# A nanobody against thioredoxin, substitution by substitution

The target was a thioredoxin from Pseudomonadota, a small protein of the family that carries out thiol–disulfide exchange.

Target sequence: MITNLTQENFNSQVAKAPGTHVIRFWASWCKPCTMAQPIFMKVAQAMQAEAHFAEVNIDTQPDLARRFGIRSIPTVVVAKDGEAVDGSMGVVDQGTLKALVKRHLD

Starting nanobody: QVQLVESGGGLVQAGGSLRLSCAASRRLNGTYTVAWFRQAPGKEREFVAKITWLGGRTTYGDSVKGRFTISRDNAEYLVYLQMDSLKPEDTAVYYCAAHDILRRTPSGEYLYYWGQGTQVTVSS

Co-folded model of the target and the binder:
Amino acid sequence: MITNLTQENFNSQVAKAPGTHVIRFWASWCKPCTMAQPIFMKVAQAMQAEAHFAEVNIDTQPDLARRFGIRSIPTVVVAKDGEAVDGSMGVVDQGTLKALVKRHLD
Amino acid sequence: QVQLVESGGGLVQAGGSLRLSCAASRRLNGTYTVAWFRQAPGKEREFVAKITWLGGRTTYGDSVKGRFTISRDNAEYLVYLQMDSLKPEDTAVYYCAAHDILRRTPSGEYLYYWGQGTQVTVSS
């Protein structure tokens, strides 16, 4: 399941939640984000028992995008136990995304 | 691409306090981690304190825990190190360092940005 993050639920869902959280930043006008979405969904479905998957729409949540300093999309950030620990900019393939997540599992 | 400038160093007597500042040339948010390190003459660089932006988590080296406090300003351009109960063994050059988890060297390691350092001298 992919959680839609907002300024209101971010602290409870990610910042103060235990475990590994994989967050994509996207917008509807972003064609590379559209290309990356099915890859993200496949990884989320395959790894939902191991990590939490979430997304931020930067148009509806500009404060979250600003809080993260997001300068380009698509961007994926991995957070672990309330700390941003890794990430990736641009479109990446499924294997690369899985490897990124696996580096931060317990 | 990010420049860091430390300030606030100086000479202080044992038991005194100093506050160091680290000014960044751009906003340090979200994916940045900022840390203070120190290096005394003839010694290796030692971790002092770290603050993450996402959860605001702080971590301290054992030798300074309980005496030093790291914090940041609301505008996200400044990181502070409040140093209380100073001892002569705290004498060192203090460096501010930052890395962005989205930026890596060609070898895959995090790209660190370092300040020039500020001298702290604690007299007995």

The site combined helical residues such as Phe10, Arg67 and Phe68, a loop containing Asp81 and Gly82, and strand residues including Glu83 to Gly87. The nanobody met it with all three CDR loops. Numbering is sequential along each chain and follows no antibody scheme.

All structures and outcomes here were computed predictions, not measurements. Each mutant was built on and compared with the best design so far, called the working design.

## L54F/G55D

L54F/G55D came out behind the starting design in the prediction. In CDR2, Leu54 had rested against target Phe10, Phe68 and Gly82 to Ala84, while Gly55 made a backbone hydrogen bond with Gly82. The mutant could not be placed with confidence, so neither substitution could be singled out.

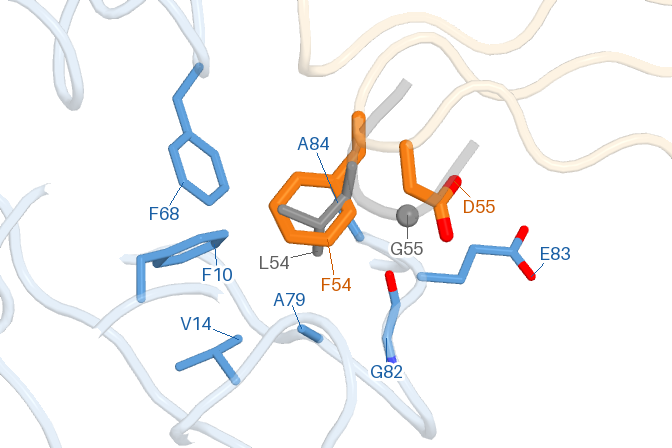
L54F/G55D near target Phe10, Phe68 and Gly82, with old side chains gray, new ones orange and target residues blue. Throughout, dashed lines are the polar contacts of just the one model drawn; some don't hold up in repeat predictions, and the text doesn't count them.

## L54D

With L54D, the modelled interaction got weaker. Again no reliable binding geometry emerged. A carboxylate is costly to remove from water, and probably made a poor replacement for leucine beside the target's phenylalanines.

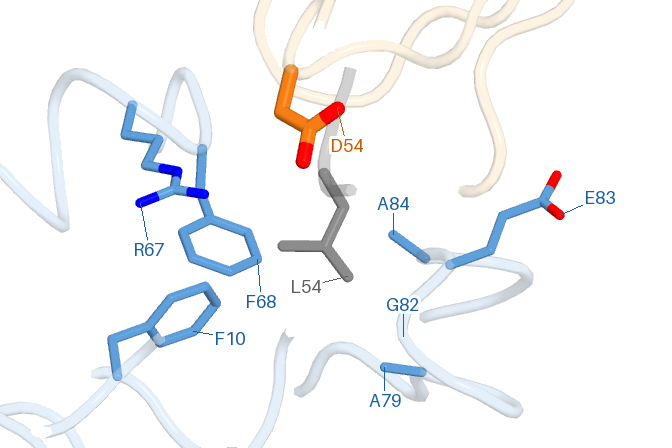
L54D with target Phe10, Phe68 and Glu83.

## G30L

G30L was expected to be a much stronger binder. Gly30 in CDR1 had offered only a backbone hydrogen bond to target Arg67. Leucine kept that bond and added packing against Phe10, Arg67 and Phe68, plausibly covering hydrophobic surface that glycine left bare. Binder Thr31 also reached target Ala84, and Leu102 reached Val77. This mutant became the working design.

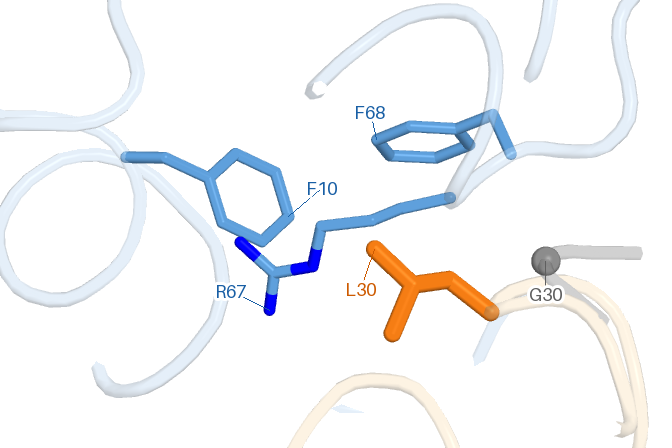
G30L with target Phe10, Arg67 and Phe68.

## R57H

R57H fell behind in the prediction. Arg57 in CDR2 had lain against target Asp81 and Gly82; histidine touched Gly82 and hydrogen-bonded to the Asp81 backbone. However, binder Leu54 lost target Ala79, and the Gly55 backbone lost a hydrogen bond to target Lys16. The ring may have unsettled the loop.

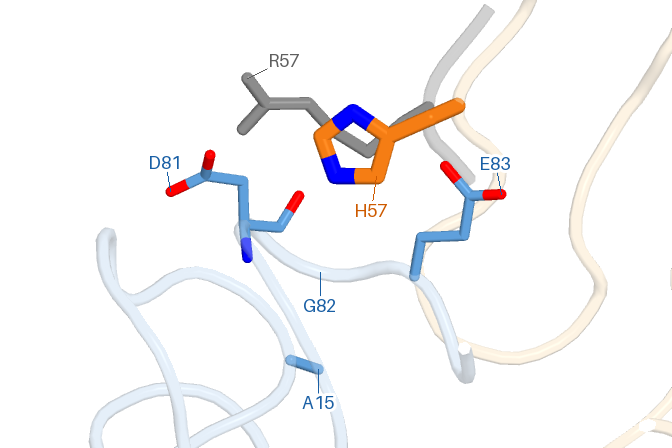
R57H with target Asp81 and Gly82.

## R57T/Y110F

R57T/Y110F strengthened the modelled interaction. Thr57 traded arginine's packing for a hydrogen bond to the target's Asp81 backbone. In CDR3, Phe110 lacked tyrosine's hydrogen bond to the Val85 backbone and only grazed Val85 and Asp86, while binder Ile101 gained contact with target Val77.

Histidine had also bonded to Asp81, so that bond alone did not explain the gain, and neither substitution was tested separately. Both joined G30L in the working design.

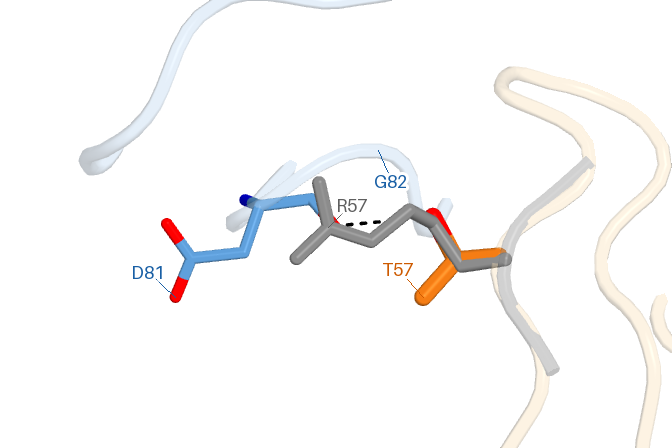
R57T with target Asp81 and Gly82.

## G55D

G55D was predicted to be a weaker binder. The Gly55 backbone had hydrogen-bonded to target Lys16 and Gly82, whereas aspartate merely leaned on Ala15 and Gly82. Binder Thr57 lost its bond to Asp81 too. Glycine's flexibility and lack of a side chain probably let this loop lie close to the target.

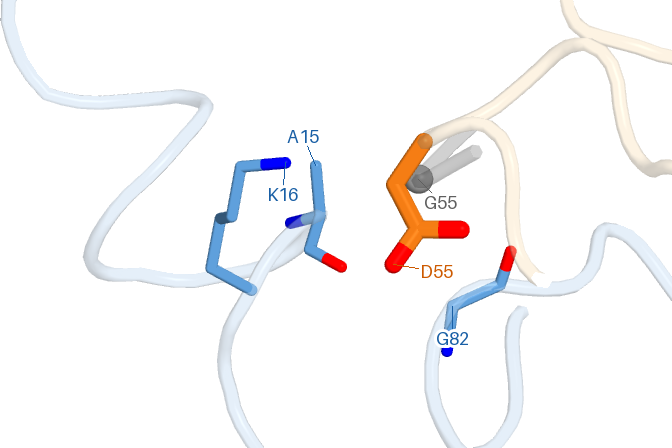
G55D with target Ala15, Lys16 and Gly82.

## F110R

The prediction put F110R behind the working design. Phe110 had only brushed target Val85 and Asp86, and arginine found no lasting partner, even with that aspartate nearby. Binder Ile101 lost target Val77, suggesting that the ring helped indirectly by supporting CDR3.

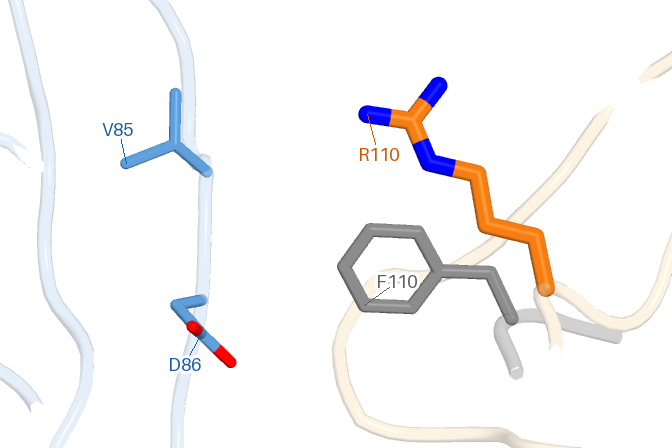
F110R with target Val85 and Asp86.

## I101Q/F110P

For I101Q/F110P, the modelled interaction became much weaker. Ile101 in CDR3 had covered target Val77 and Ala84 to Asp86. Glutamine hydrogen-bonded to the Ala84 backbone but gave up Val77 and Asp86, Pro110 made no steady contact, and binder Leu102 lost target Thr75 and Gly87. Reduced nonpolar packing, a loop distorted by proline, or both could have been responsible.

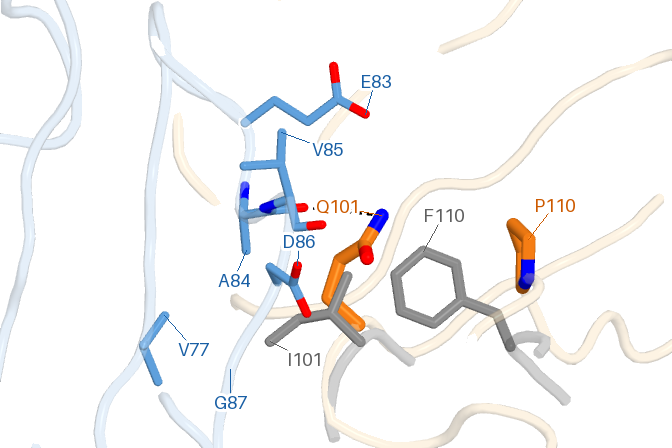
I101Q/F110P with target Val77, Ala84, Val85 and Asp86.

## H99Y/I101V

H99Y/I101V came out about level in the prediction and was not kept. Tyr99 in CDR3 just reached target Glu83, where histidine had made no steady contact. Val101 lost Val77 but still covered Ala84 to Asp86. A smaller branched hydrophobic residue thus seemed tolerable, at least alongside Tyr99.

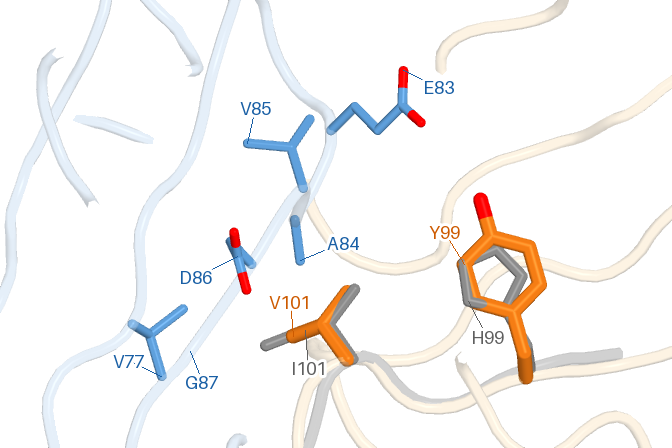
H99Y/I101V with target Val77 and Glu83 to Asp86.

## N29D/L54F

N29D/L54F was expected to bind much more weakly. Asp29 in CDR1 touched target Phe68 and Gly69, as asparagine had. Phe54 kept leucine's partners and added Val14, Ala15 and Ala84, yet binder Gly55 lost its bond to Lys16 and Ile101 lost Val77. The larger ring may have displaced its neighbours, though a cost from Asp29 could not be excluded.

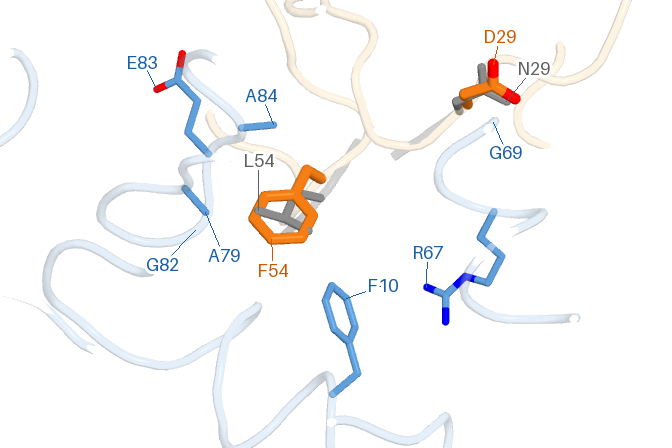
N29D/L54F with target Phe10, Gly69, Ala79 and Ala84.

## N29E

N29E left the modelled interaction essentially unchanged and was set aside. Glutamate kept asparagine's contacts with target Phe68 and Gly69 and also touched Arg67, without forming a salt bridge. Negative charge as such appeared acceptable here.

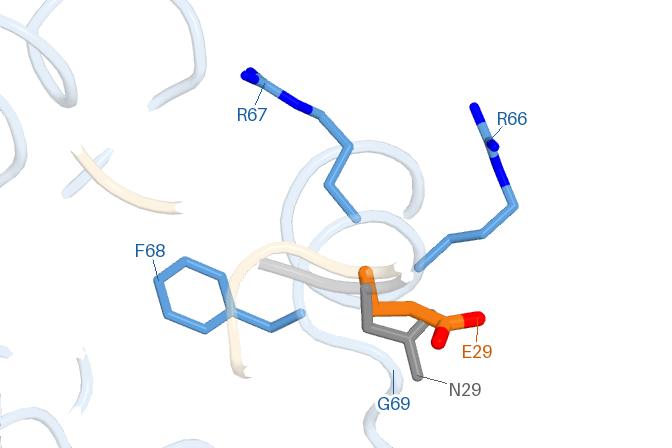
N29E with target Arg67, Phe68 and Gly69.

## L30I/R103V

L30I/R103V finished far behind in the prediction. Ile30 kept leucine's contacts with target Phe10, Arg67 and Phe68, and Val103 in CDR3 removed a positive charge near target Arg71 without finding a partner. Those local changes did not explain the drop. In CDR2, however, Leu54 lost target Phe68 and Ala79, and Thr57 lost its Asp81 bond. Isoleucine's branch near the backbone might have shifted the fit, but its effect was not isolated.

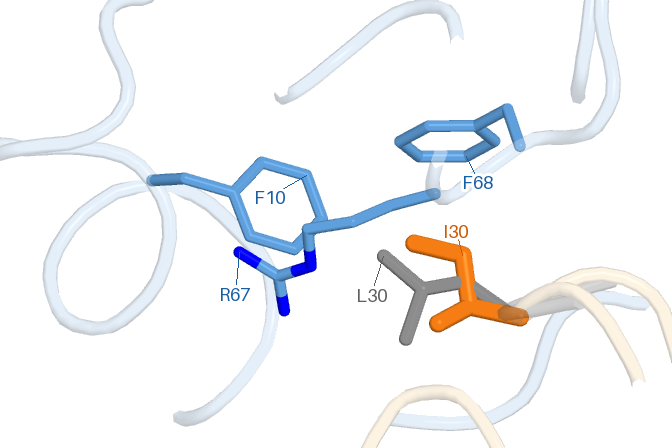
L30I with target Phe10, Arg67 and Phe68.

## T31S

T31S weakened the modelled interaction. Thr31 in CDR1 had packed against target Ala84, whereas serine made only glancing contact with Ala84 and Phe68. Binder Leu54 shifted from Ala79 toward Ala15 and Ala84. Threonine's methyl group probably filled a small space that serine could not.

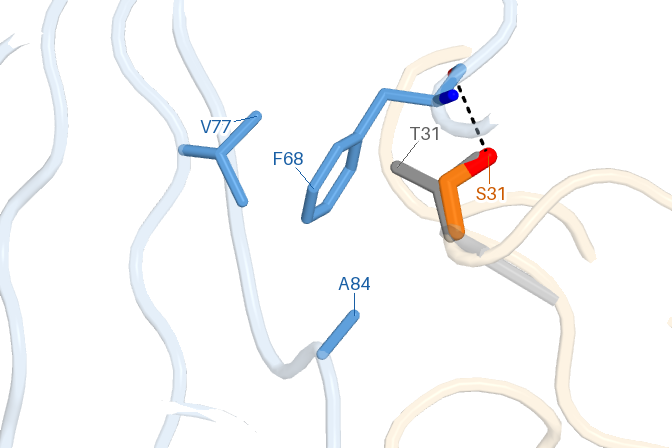
T31S with target Phe68, Val77 and Ala84.

## L54I

L54I was predicted to be a far weaker binder. Isoleucine retained target Phe10, Phe68 and Gly82 but exchanged Ala79 and Glu83 for Ala15 and Ala84. Because the two side chains have the same size and similar hydrophobicity, the result pointed to shape: leucine branches farther from the backbone and apparently fitted better.

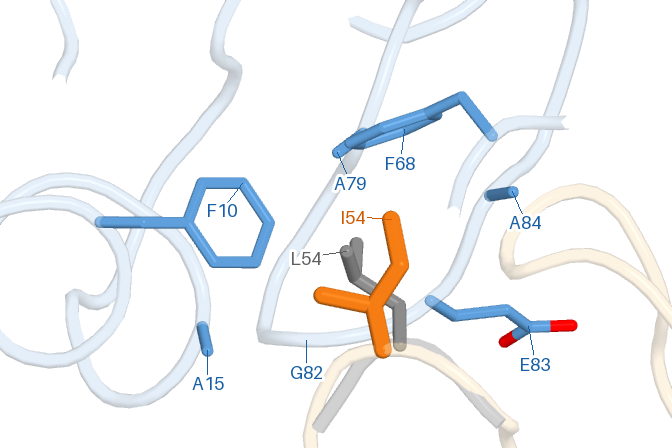
L54I with target Phe10, Ala15, Phe68 and Ala79.

## L54F/I101L

The modelled interaction weakened sharply with L54F/I101L. Phe54 added target Ala15 and Ala84 to leucine's contacts, and Leu101 lost Val77. Meanwhile, binder Thr52, Gly55 and Thr57 lost hydrogen bonds to target Gly82, Lys16 and Asp81, respectively. This again suggested that the ring crowded CDR2, although Leu101 may have contributed.

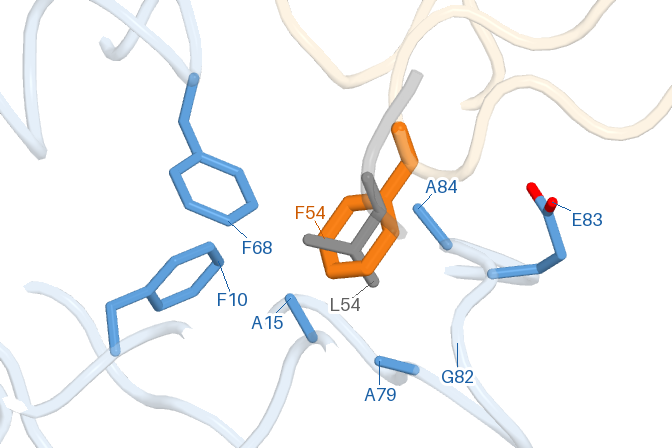
L54F with target Phe10, Ala15, Phe68 and Ala84.

## L30A/R103D

L30A/R103D came out far behind in the prediction. Ala30 kept the backbone bond to target Arg67 and touched Phe68, but no longer reached Phe10. Asp103 removed the like-charge pairing with target Arg71 yet formed no salt bridge, and binder Gly55 and Thr57 lost their bonds to Lys16 and Asp81. Shortening residue 30 was a plausible cause, given the earlier comparison of glycine with leucine, but was not tested alone here.

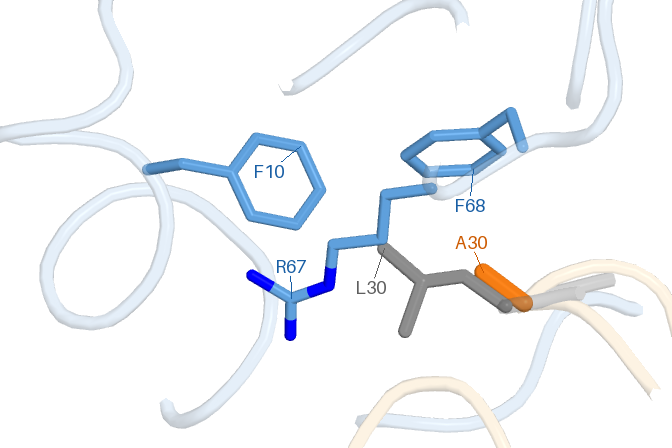
L30A with target Phe10, Arg67 and Phe68.

## N29S/R103E

N29S/R103E was expected to bind about as well as the working design and was not adopted. Ser29 kept target Phe68 but lost Gly69, while Glu103, unlike arginine, had no lasting neighbour on the target. Unless opposing effects cancelled, neither position was demanding. That cast more suspicion on residue 30 in the earlier mutants that also replaced Arg103.

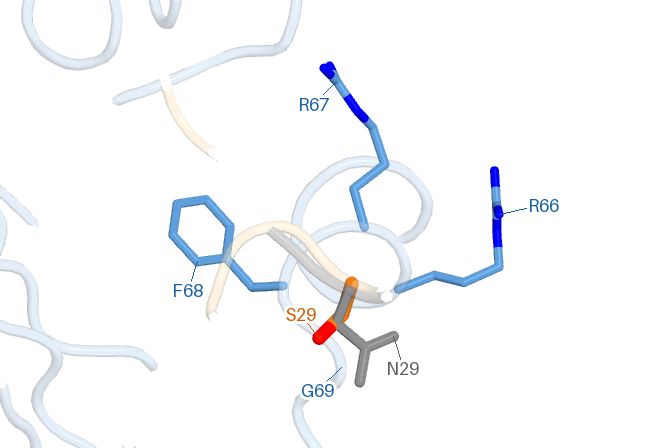
N29S with target Arg67, Phe68 and Gly69.

## G56S/I101K

G56S/I101K made the modelled interaction much weaker. Ser56 in CDR2 skimmed target Gly82, as glycine had. Lys101 formed a salt bridge with Glu83 but lost isoleucine's contacts with Val77 and Asp86, and binder Leu102 lost target Thr75. The ion pair probably could not replace the nonpolar packing, though serine may also have strained CDR2.

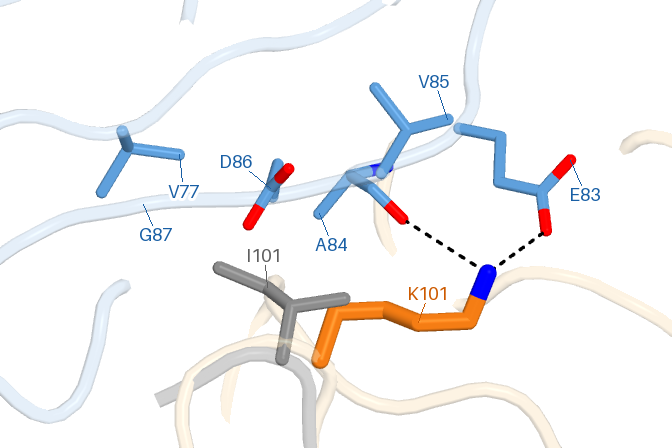
I101K with target Val77, Glu83, Ala84 and Asp86.

## The final design

The best design overall was G30L/R57T/Y110F. It had a confidently modelled interface and was predicted to be a much stronger binder than the start.

Final nanobody: QVQLVESGGGLVQAGGSLRLSCAASRRLNLTYTVAWFRQAPGKEREFVAKITWLGGTTTYGDSVKGRFTISRDNAEYLVYLQMDSLKPEDTAVYYCAAHDILRRTPSGEFLYYWGQGTQVTVSS

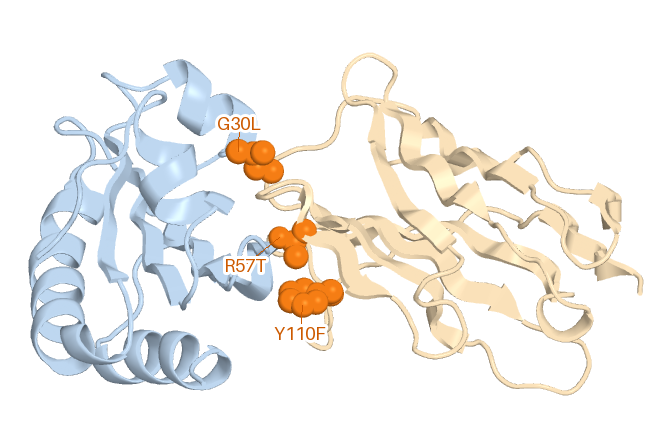
The final complex, with the target pale blue, the binder pale orange and side chains that differ from the start as orange spheres.

## What the predictions favored at this site

The predictions favored well-fitted nonpolar side chains against target Phe10 and Phe68, with leucine at binder positions 30 and 54. Asp and Ile fared worse at 54, as did every mutant carrying Phe there, even when it touched more of the target.

Along the target's strands, they favored threonine over serine at binder position 31 and a branched hydrophobic residue at 101, either isoleucine or possibly valine. Around the Asp81–Gly82 loop, the preference was for Gly55 and its backbone hydrogen bonds, with Thr57 favored in combination with Phe110. Binder Leu102 and the salt bridges from Lys50 to target Glu83 and Arg104 to target Asp86 also belonged to the interface, but were never varied.

Binder positions 29 and 103 appeared more forgiving. The modelled outcomes argued against charge at 54, 55 or 110, against polar residues at 101 and smaller or differently branched ones at 30 (both seen only in double mutants in the working design), and against gaining a new contact at the expense of the surrounding fit.